# Side-chain swaps in a minibinder for phosphopantetheine adenylyltransferase

The target is phosphopantetheine adenylyltransferase from the Terrabacteria group.

Target sequence: MSKNTVMKKGLYPGSFDPLTLGHLDVIERASELVDVLHIVIADNPKKKFSFTAEERVEMIKKSTAHIPNILISYTSDLVVRYADKHSIKVLFRGLRNIADYENEYMLYQFNKNLNPNVETVVLFPSSRNHFVSSSSIKELVYHDADISLYIPEQIIDMVIKKLSKLK

Starting binder: EYLAYLNLGGVYFYMSKKGRVKAYDPNEKKEYRFDFNDPKDRKRFRDKYGEDLLDYIEDELEYFKEQFKQ

Structure prediction before any mutation:
């Protein structure tokens, strides 16, 4: 096939520390809009993560086995540079609440200035349970609370085991 | 070890820095390995998975090669 036949690609970046049902909701919906969805783990060496990059890849892989157009990778660079290097023109973001909107709007403006060829698509949560952040999951586990409503079932035991060791 | 993991159509492709690609098809329960630096291996890949997927993975391997240089 000629080089003019190109798969439409989308980008969904995040820390996924850990992956939540809110993240999976975005992944499932974004994957319907593109030929391949790049789920890219932000691997910032200046930030402390609860899970290793390998653990986060494994959580996403287990939770997305049913979605047959997923690429999983990681980057320590700016998300829009990853998009440029991989010829990706669509950036997906989840929007959990009003406070997130202000931050997402500012990030959109910053990203647009850095790479005007990337369009941002914002997805609202499908369910009230999809608004729970990774930080909230960590707090729930610290207090021995049930997390089954907020994270994919495939990774519940892994998340509990890892976060309990960090207490 | 791998720079990227791709699930496309239920076949799993694992891409590495050195242009190596592993493909696992759970329906066949078989694993195949390809060195994309070898034209014979690119031909084997094309014959099994098609030109469009070959082109996509070749482009992504080059993009990851550039990304992980610095």
């Amino acid at each position: 096939m000629s080089k003019n036949t190109v798969m439409k690609k989308g980008l969904y970046p995040g820390s996924f520390d850990p992956l939540t049902l809110g993240h999976l909701d975005v992944i499932e919906r974004a994957s319907e809009l593109v030929d391949v969805l790049h789920i890219v783990i932000a691997d910032n060496p200046k930030k402390k993560f609860s899970f290793t990059a390998e653990e986060r890849v494994e959580m996403i892989k287990k939770s997305t086995a049913h979605i047959p157009n997923i690429l999983i990778s990681y980057t320590s660079d700016l998300v829009v540079r990853y998009a440029d290097k991989h010829s990706i023109k669509v950036l997906f973001r989840g929007l959990r609440n009003i406070a997130d909107y202000e931050n997402e709007y500012m990030l959109y403006q910053f990203n647009k200035n850095l790479n005007p060829n990337v369009e941002t698509v914002v997805l609202f949560p499908s369910s009230r349970n999809h608004f729970v952040s990774s930080s909230s999951i960590k707090e729930l586990v610290y207090h021995d609370a049930d997390i089954s409503l907020y994270i994919p079932e495939q990774i519940i035991d892994m998340v509990i085991k890892k976060l309990s060791k960090l207490k | 070890e791998y720079l990227a993991y791709l699930n496309l159509g239920g076949v799993y492709f694992y891409m590495s820095k050195k242009g190596r690609v592993k493909a696992y098809d759970p329906n066949e329960k078989k694993e195949y390995r390809f060195d994309f630096n070898d034209p014979k291996d690119r031909k084997r890949f094309r014959d099994k998975y098609g030109e469009d997927l070959l082109d996509y993975i070749e482009d992504e391997l080059e993009y990851f090669k550039e990304q992980f240089k610095q």

All structures and binding outcomes here are computed predictions, untested by experiment.

## The binder's second helix and its surroundings

Problem: How do E60N and F64W, in the binder's second helix, affect the predicted favourability of binding?

Solution: It drops sharply. N60 keeps the hydrogen bond to target H86 but, being neutral, loses the salt bridge to K9. F64 lies against target L71, S73 and H86, whereas the bulkier W64 retains only S73. Either loss could be responsible.

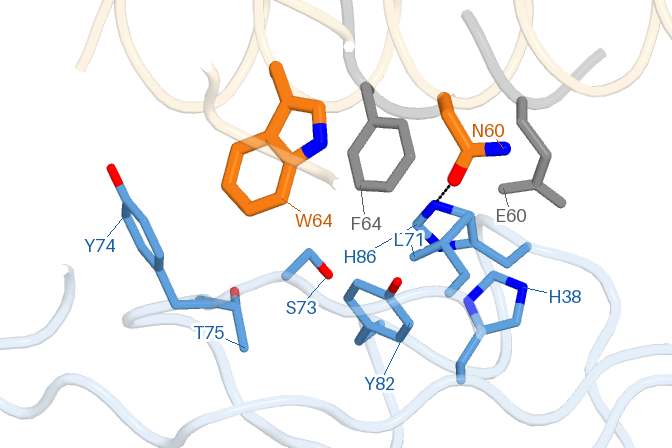
Binder swaps F64W and E60N near target L71, S73 and H86, with old side chains gray, new ones orange and target residues blue. Here and below, any dashes link polar atoms that lie close in one sampled model; the text counts only contacts that most of the models share.

Problem: If we introduce D52M and D59Y in that helix, should we expect improvement?

Solution: No, expect a steep decline. M52 moves from target M1 to M7. Y59 gives up a salt bridge with target K3 to reach K85, H86 and S87, while binder Y63 loses its hydrogen bond to S87. The two tyrosines may be competing.

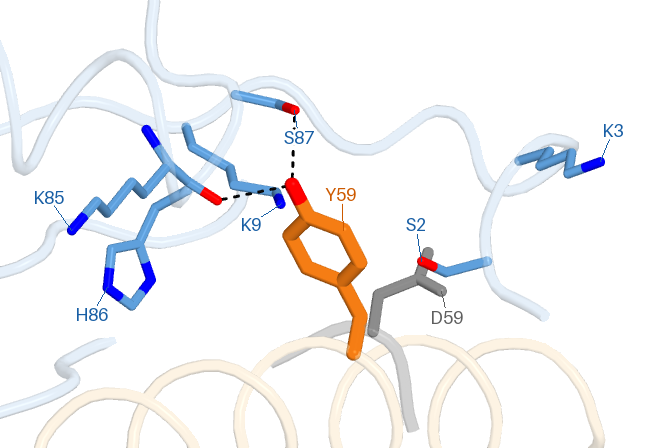
D59Y with target K3, K85, H86 and S87.

Problem: Should L6Q, in the binder's first strand, and D59V go into affinity maturation?

Solution: No; predicted binding suffers badly, and no reliable pose emerges. The mutant removes both the leucine resting on target L71 and the aspartate paired with K3, so the cause is ambiguous.

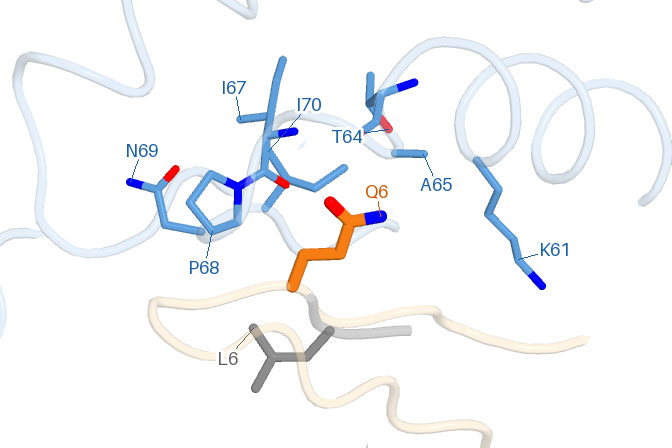
L6Q with target residues including P68, N69 and I70.

Problem: Would a mutant with helix swaps Y56W and F64I beat the running best?

Solution: Probably not; it is predicted to fall far short. W56 still covers target M7 and V36 and adds L71, but loses K9 and the hydrogen bond to H38. I64 finds no lasting partner, and the binder shifts. Both replacements for F64 lose contacts, suggesting that phenylalanine's size and flat shape suit this spot.

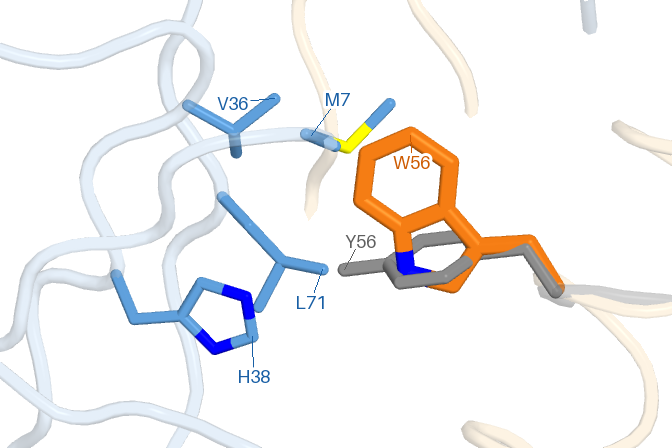
Y56W with target M7, V36, H38 and L71, the old binder overlaid on the new pose.

Problem: What's the predicted outcome of helix swaps E51M and D52S?

Solution: A large reduction. Binder position 51 stays clear of the target, and S52 meets target M1 as D52 does. Farther away, binder E60 loses its salt bridge and Y63 its bond to S87, but the local contacts leave the drop unexplained.

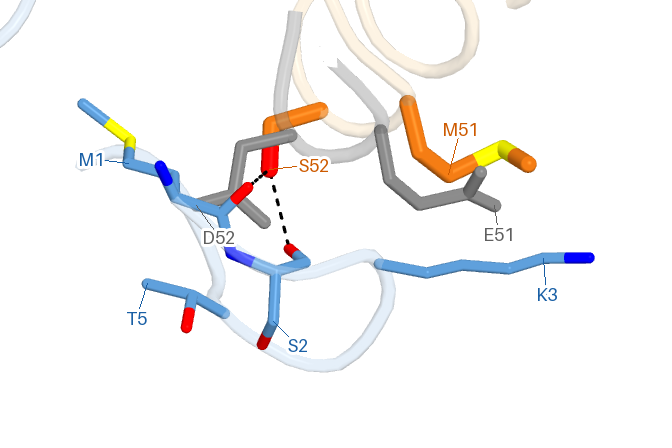
D52S and E51M with target M1, S2, K3 and T5.

## The binder's strands and the target's helix end

Problem: Does binding survive N7R and Y12E, in the binder's first and second strands?

Solution: Yes, and it is predicted to improve. N7 hydrogen-bonds to the backbone of target A65 and I67. The longer R7 reaches the backbone of K61, T64 and I67, also bonds to T64 itself, and lies against A65, P68 and I70. A positive group plausibly suits the carbonyls exposed at this helix end. E12 only grazes target K61, though its contribution cannot be separated. The gain comes despite binder E60 losing its salt bridge. Both swaps enter the running best.

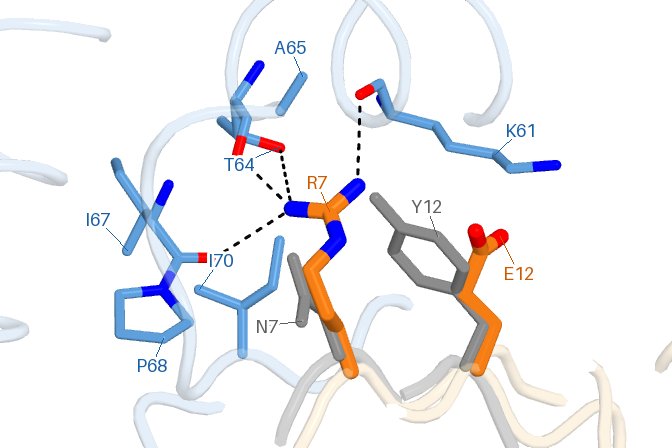
N7R and Y12E with target K61, T64, A65, I67, P68 and I70.

Problem: How do A4G, in the first strand, and D52T affect computed binding favourability?

Solution: It is essentially unaffected. In the running best, A4 only skims the target strand, as does G4. T52 trades a glancing contact with target S2 for packing against M7. Neither position seems to bear much load here, and neither swap is kept.

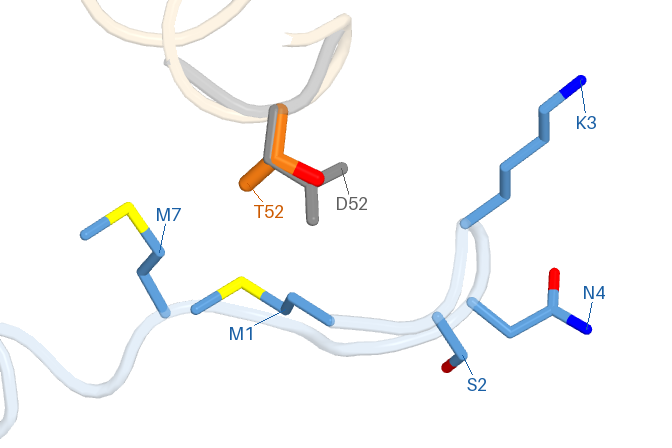
D52T with target S2, M7 and nearby residues.

Problem: If we introduce R7L and the helix swap Y63Q, should we expect improvement?

Solution: No, expect a decline. L7 keeps backbone pairing with the target strand, but its hydrocarbon side chain cannot replace arginine's hydrogen bonds. Q63 still meets target K85 and H86, yet loses Y82 and a bond to T75. Both losses may matter.

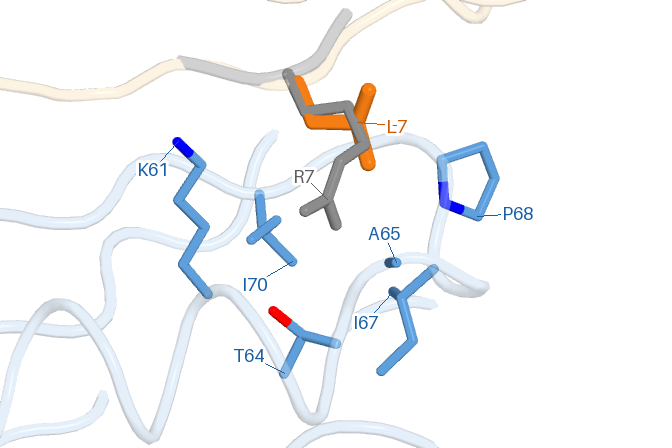
R7L with target K61, T64, A65 and I67.

Problem: Should first-strand swaps Y5F and L6A go into affinity maturation?

Solution: No; they are predicted to undermine binding. F5 preserves tyrosine's contacts with target K61 and I72. A6 still touches L71, but with less nonpolar surface to bury, making it the likelier culprit.

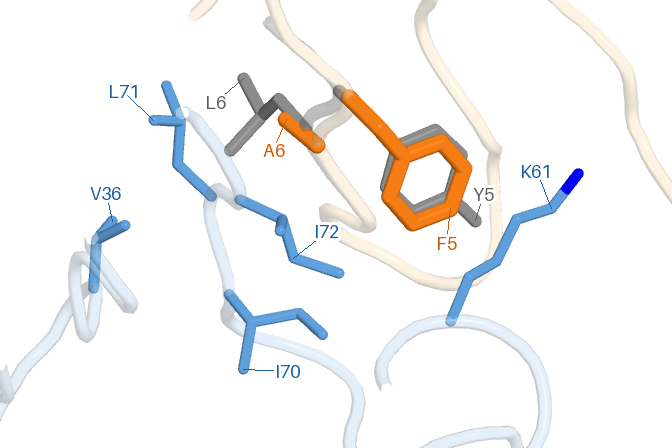
Y5F and L6A with target K61, L71 and I72.

Problem: Would an R7H and E60K mutant beat the running best?

Solution: Probably not; it is predicted to be far weaker, with no trustworthy pose. Histidine lacks arginine's reach toward the target's helix end, and K60 would put positive charge near target K9. Both explanations remain conjecture.

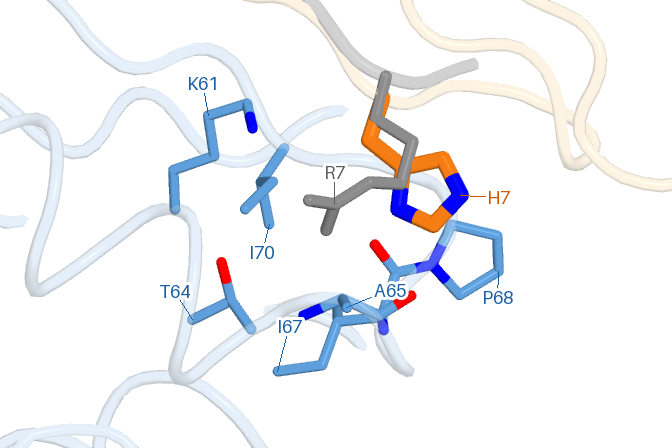
R7H with target K61, T64, I67 and I70.

Problem: What's the predicted outcome of R7Y and D52Y?

Solution: A large reduction. Y7 lies against target A65, I67 and P68 and keeps strand pairing, but arginine's bonds at the helix end vanish. Y52 merely brushes target N4. Packing at binder position 7 seems a poor substitute for hydrogen bonding.

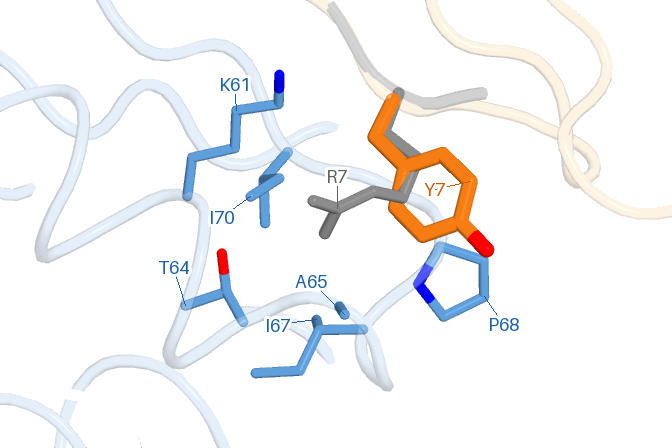
R7Y with target T64, A65, I67 and P68.

## The edges of the interface

Problem: Does binding survive G9R, in the loop after the binder's first strand, and Q67E, near the end of its second helix?

Solution: Yes, and the prediction improves. In the running best, Q67 only grazes target D77 and K85. E67 settles against Y82 and H86 and hydrogen-bonds to H86, perhaps helped by nearby positive K85. R9, like glycine, hardly touches the target, and binder E60 regains its salt bridge to target K9. The contacts point toward E67 without isolating it. Both swaps are carried forward.

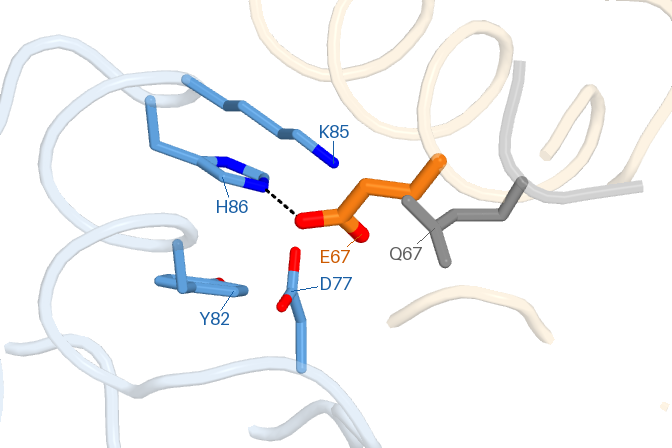
Q67E with target D77, Y82, K85 and H86.

Problem: How do helix swaps D52E and F68Y affect predicted binding favourability?

Solution: It barely moves. E52 keeps target M7 and adds T5, while neither ring at binder position 68 holds a contact. Extra reach at this edge apparently buys little, so the running best stands.

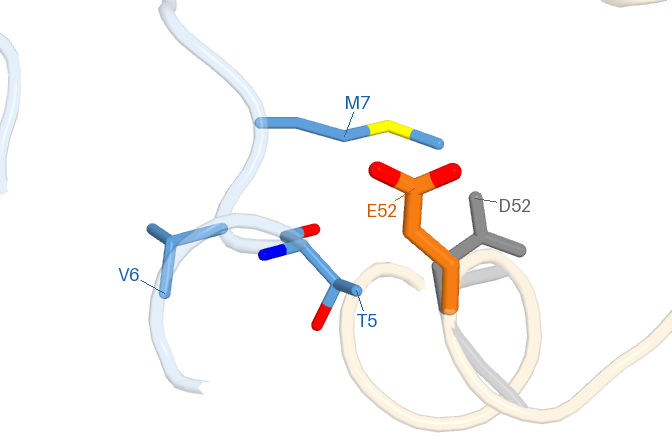
D52E with target T5, V6 and M7.

Problem: If we introduce first-strand swaps L3I and R7K, should we expect improvement?

Solution: No, expect no meaningful change. I3, like leucine, only skims the target. K7 hydrogen-bonds to the backbone of target T64, A65 and I67, suggesting that another long, positive side chain can do arginine's job. Neither swap is kept.

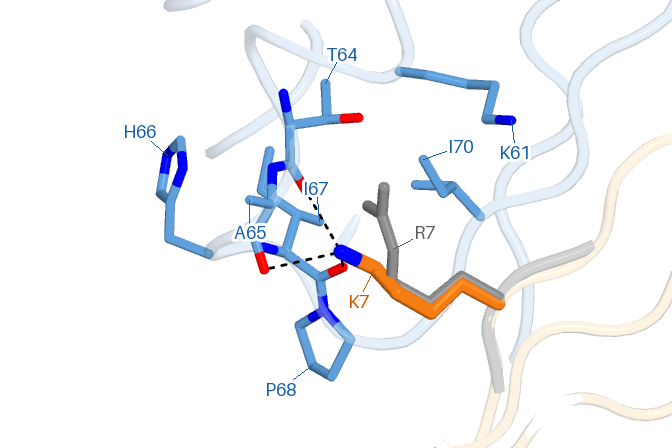
R7K with target T64, A65, I67 and I70.

Problem: Should R9H and E60R go into affinity maturation?

Solution: No; they are expected to weaken binding. H9 remains peripheral. R60 keeps the hydrogen bond to target H86 and touches L71, but replaces the acidic partner of target K9 with a like charge, a plausible cost.

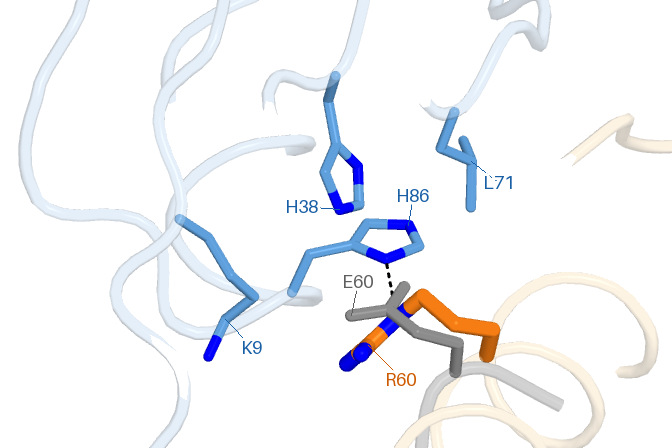
E60R with target K9, H38, L71 and H86.

## The binder's first strand and its neighbours

Problem: Would an R7Q and Y56F mutant beat the running best?

Solution: Probably not; it is predicted to fall short. Q7 bonds to the same target backbone positions as lysine, but carries no charge. F56 keeps its packing on target M7, K9 and V36 and adds L71, but lacks the hydroxyl that bonds to H38. The charge, the hydroxyl or both may matter.

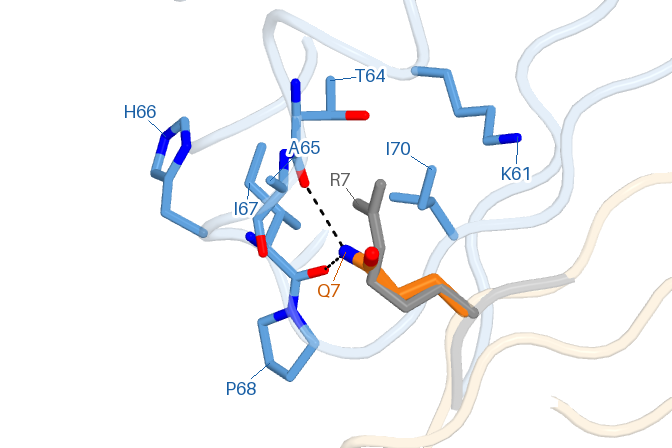
R7Q with target T64, A65, I67 and I70.

Problem: What's the predicted outcome of L6H and D52E?

Solution: A large reduction. H6 still meets target L71 but is more polar than leucine, and binder R7 loses its bonds to K61 and T64. D52E is tolerated alongside F68Y, which casts suspicion on L6H, although E52 here also approaches the negative target D35.

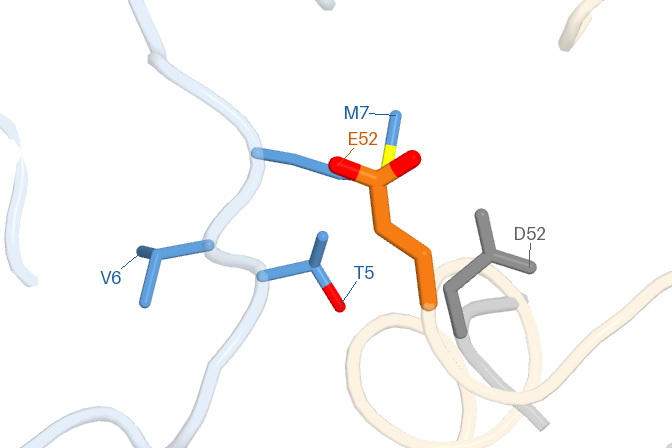
D52E beside target T5, V6 and M7.

Problem: Does binding survive strand swaps A4S and Y14D intact?

Solution: No, it is predicted to weaken. S4 exchanges packing on target L71 for a hydrogen bond to the I72 backbone. D14, like tyrosine, only brushes K61. Binder E60, F64 and E67 each lose a contact, so the cost may be indirect.

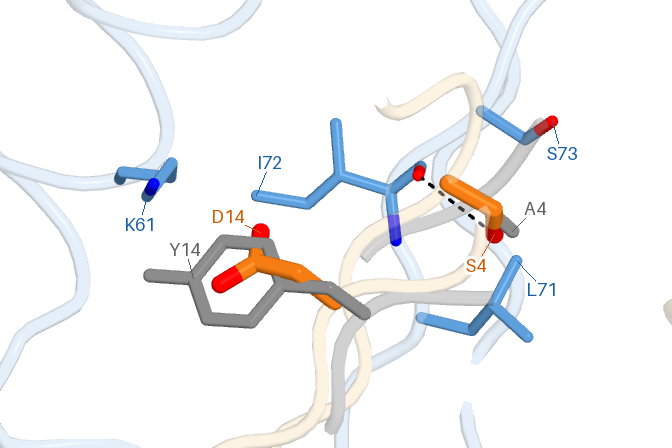
A4S and Y14D with target K61, L71, I72 and S73.

Problem: How do first-strand swaps L3M and L8Y affect computed binding favourability?

Solution: It stays about level. M3 remains marginal beside target S73, and Y8 covers the same M7, V36 and N69 as leucine. This patch seems to accept a ring without rewarding it, and neither swap is kept.

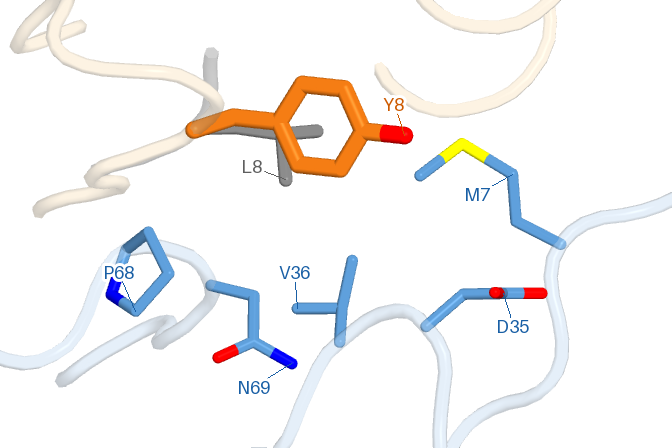
L8Y with target M7, V36 and N69.

## The whole interface

The best design carries N7R, G9R, Y12E and Q67E. It is predicted to bind far better than the starting binder, with a confidently modelled interface.

Final binder: EYLAYLRLRGVEFYMSKKGRVKAYDPNEKKEYRFDFNDPKDRKRFRDKYGEDLLDYIEDELEYFKEEFKQ

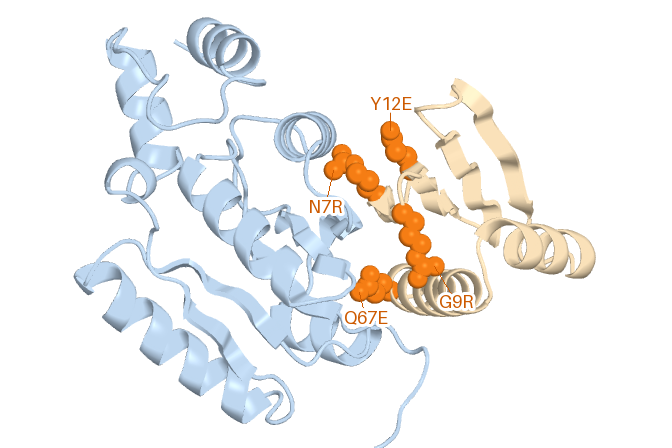
The final complex, target pale blue and binder pale orange, with side chains that differ from the start as orange spheres.

The predictions favor a binder strand that pairs with target I70 and I72 through the backbones of positions 7 and 5. Position 6 does best with leucine against target L71, and position 8 accepts leucine or tyrosine over M7 and V36. Position 7 favors arginine or lysine, long and positive enough to engage the backbone around target T64 to I67.

On the binder's second helix, the favored set is Y56 bonding to target H38, E60 between K9 and H86, Y63 against K85 and H86, F64 across L71, S73, Y82 and H86, and E67 beside Y82 and H86. Binder positions 3 and 68 tolerate conservative swaps.

Because swaps come in pairs, individual blame is uncertain. Still, the predictions argue against small or polar residues at binder position 6, uncharged ones at 7, positive charge at 60, and replacing Y56, D59, Y63 or F64 with the alternatives tried.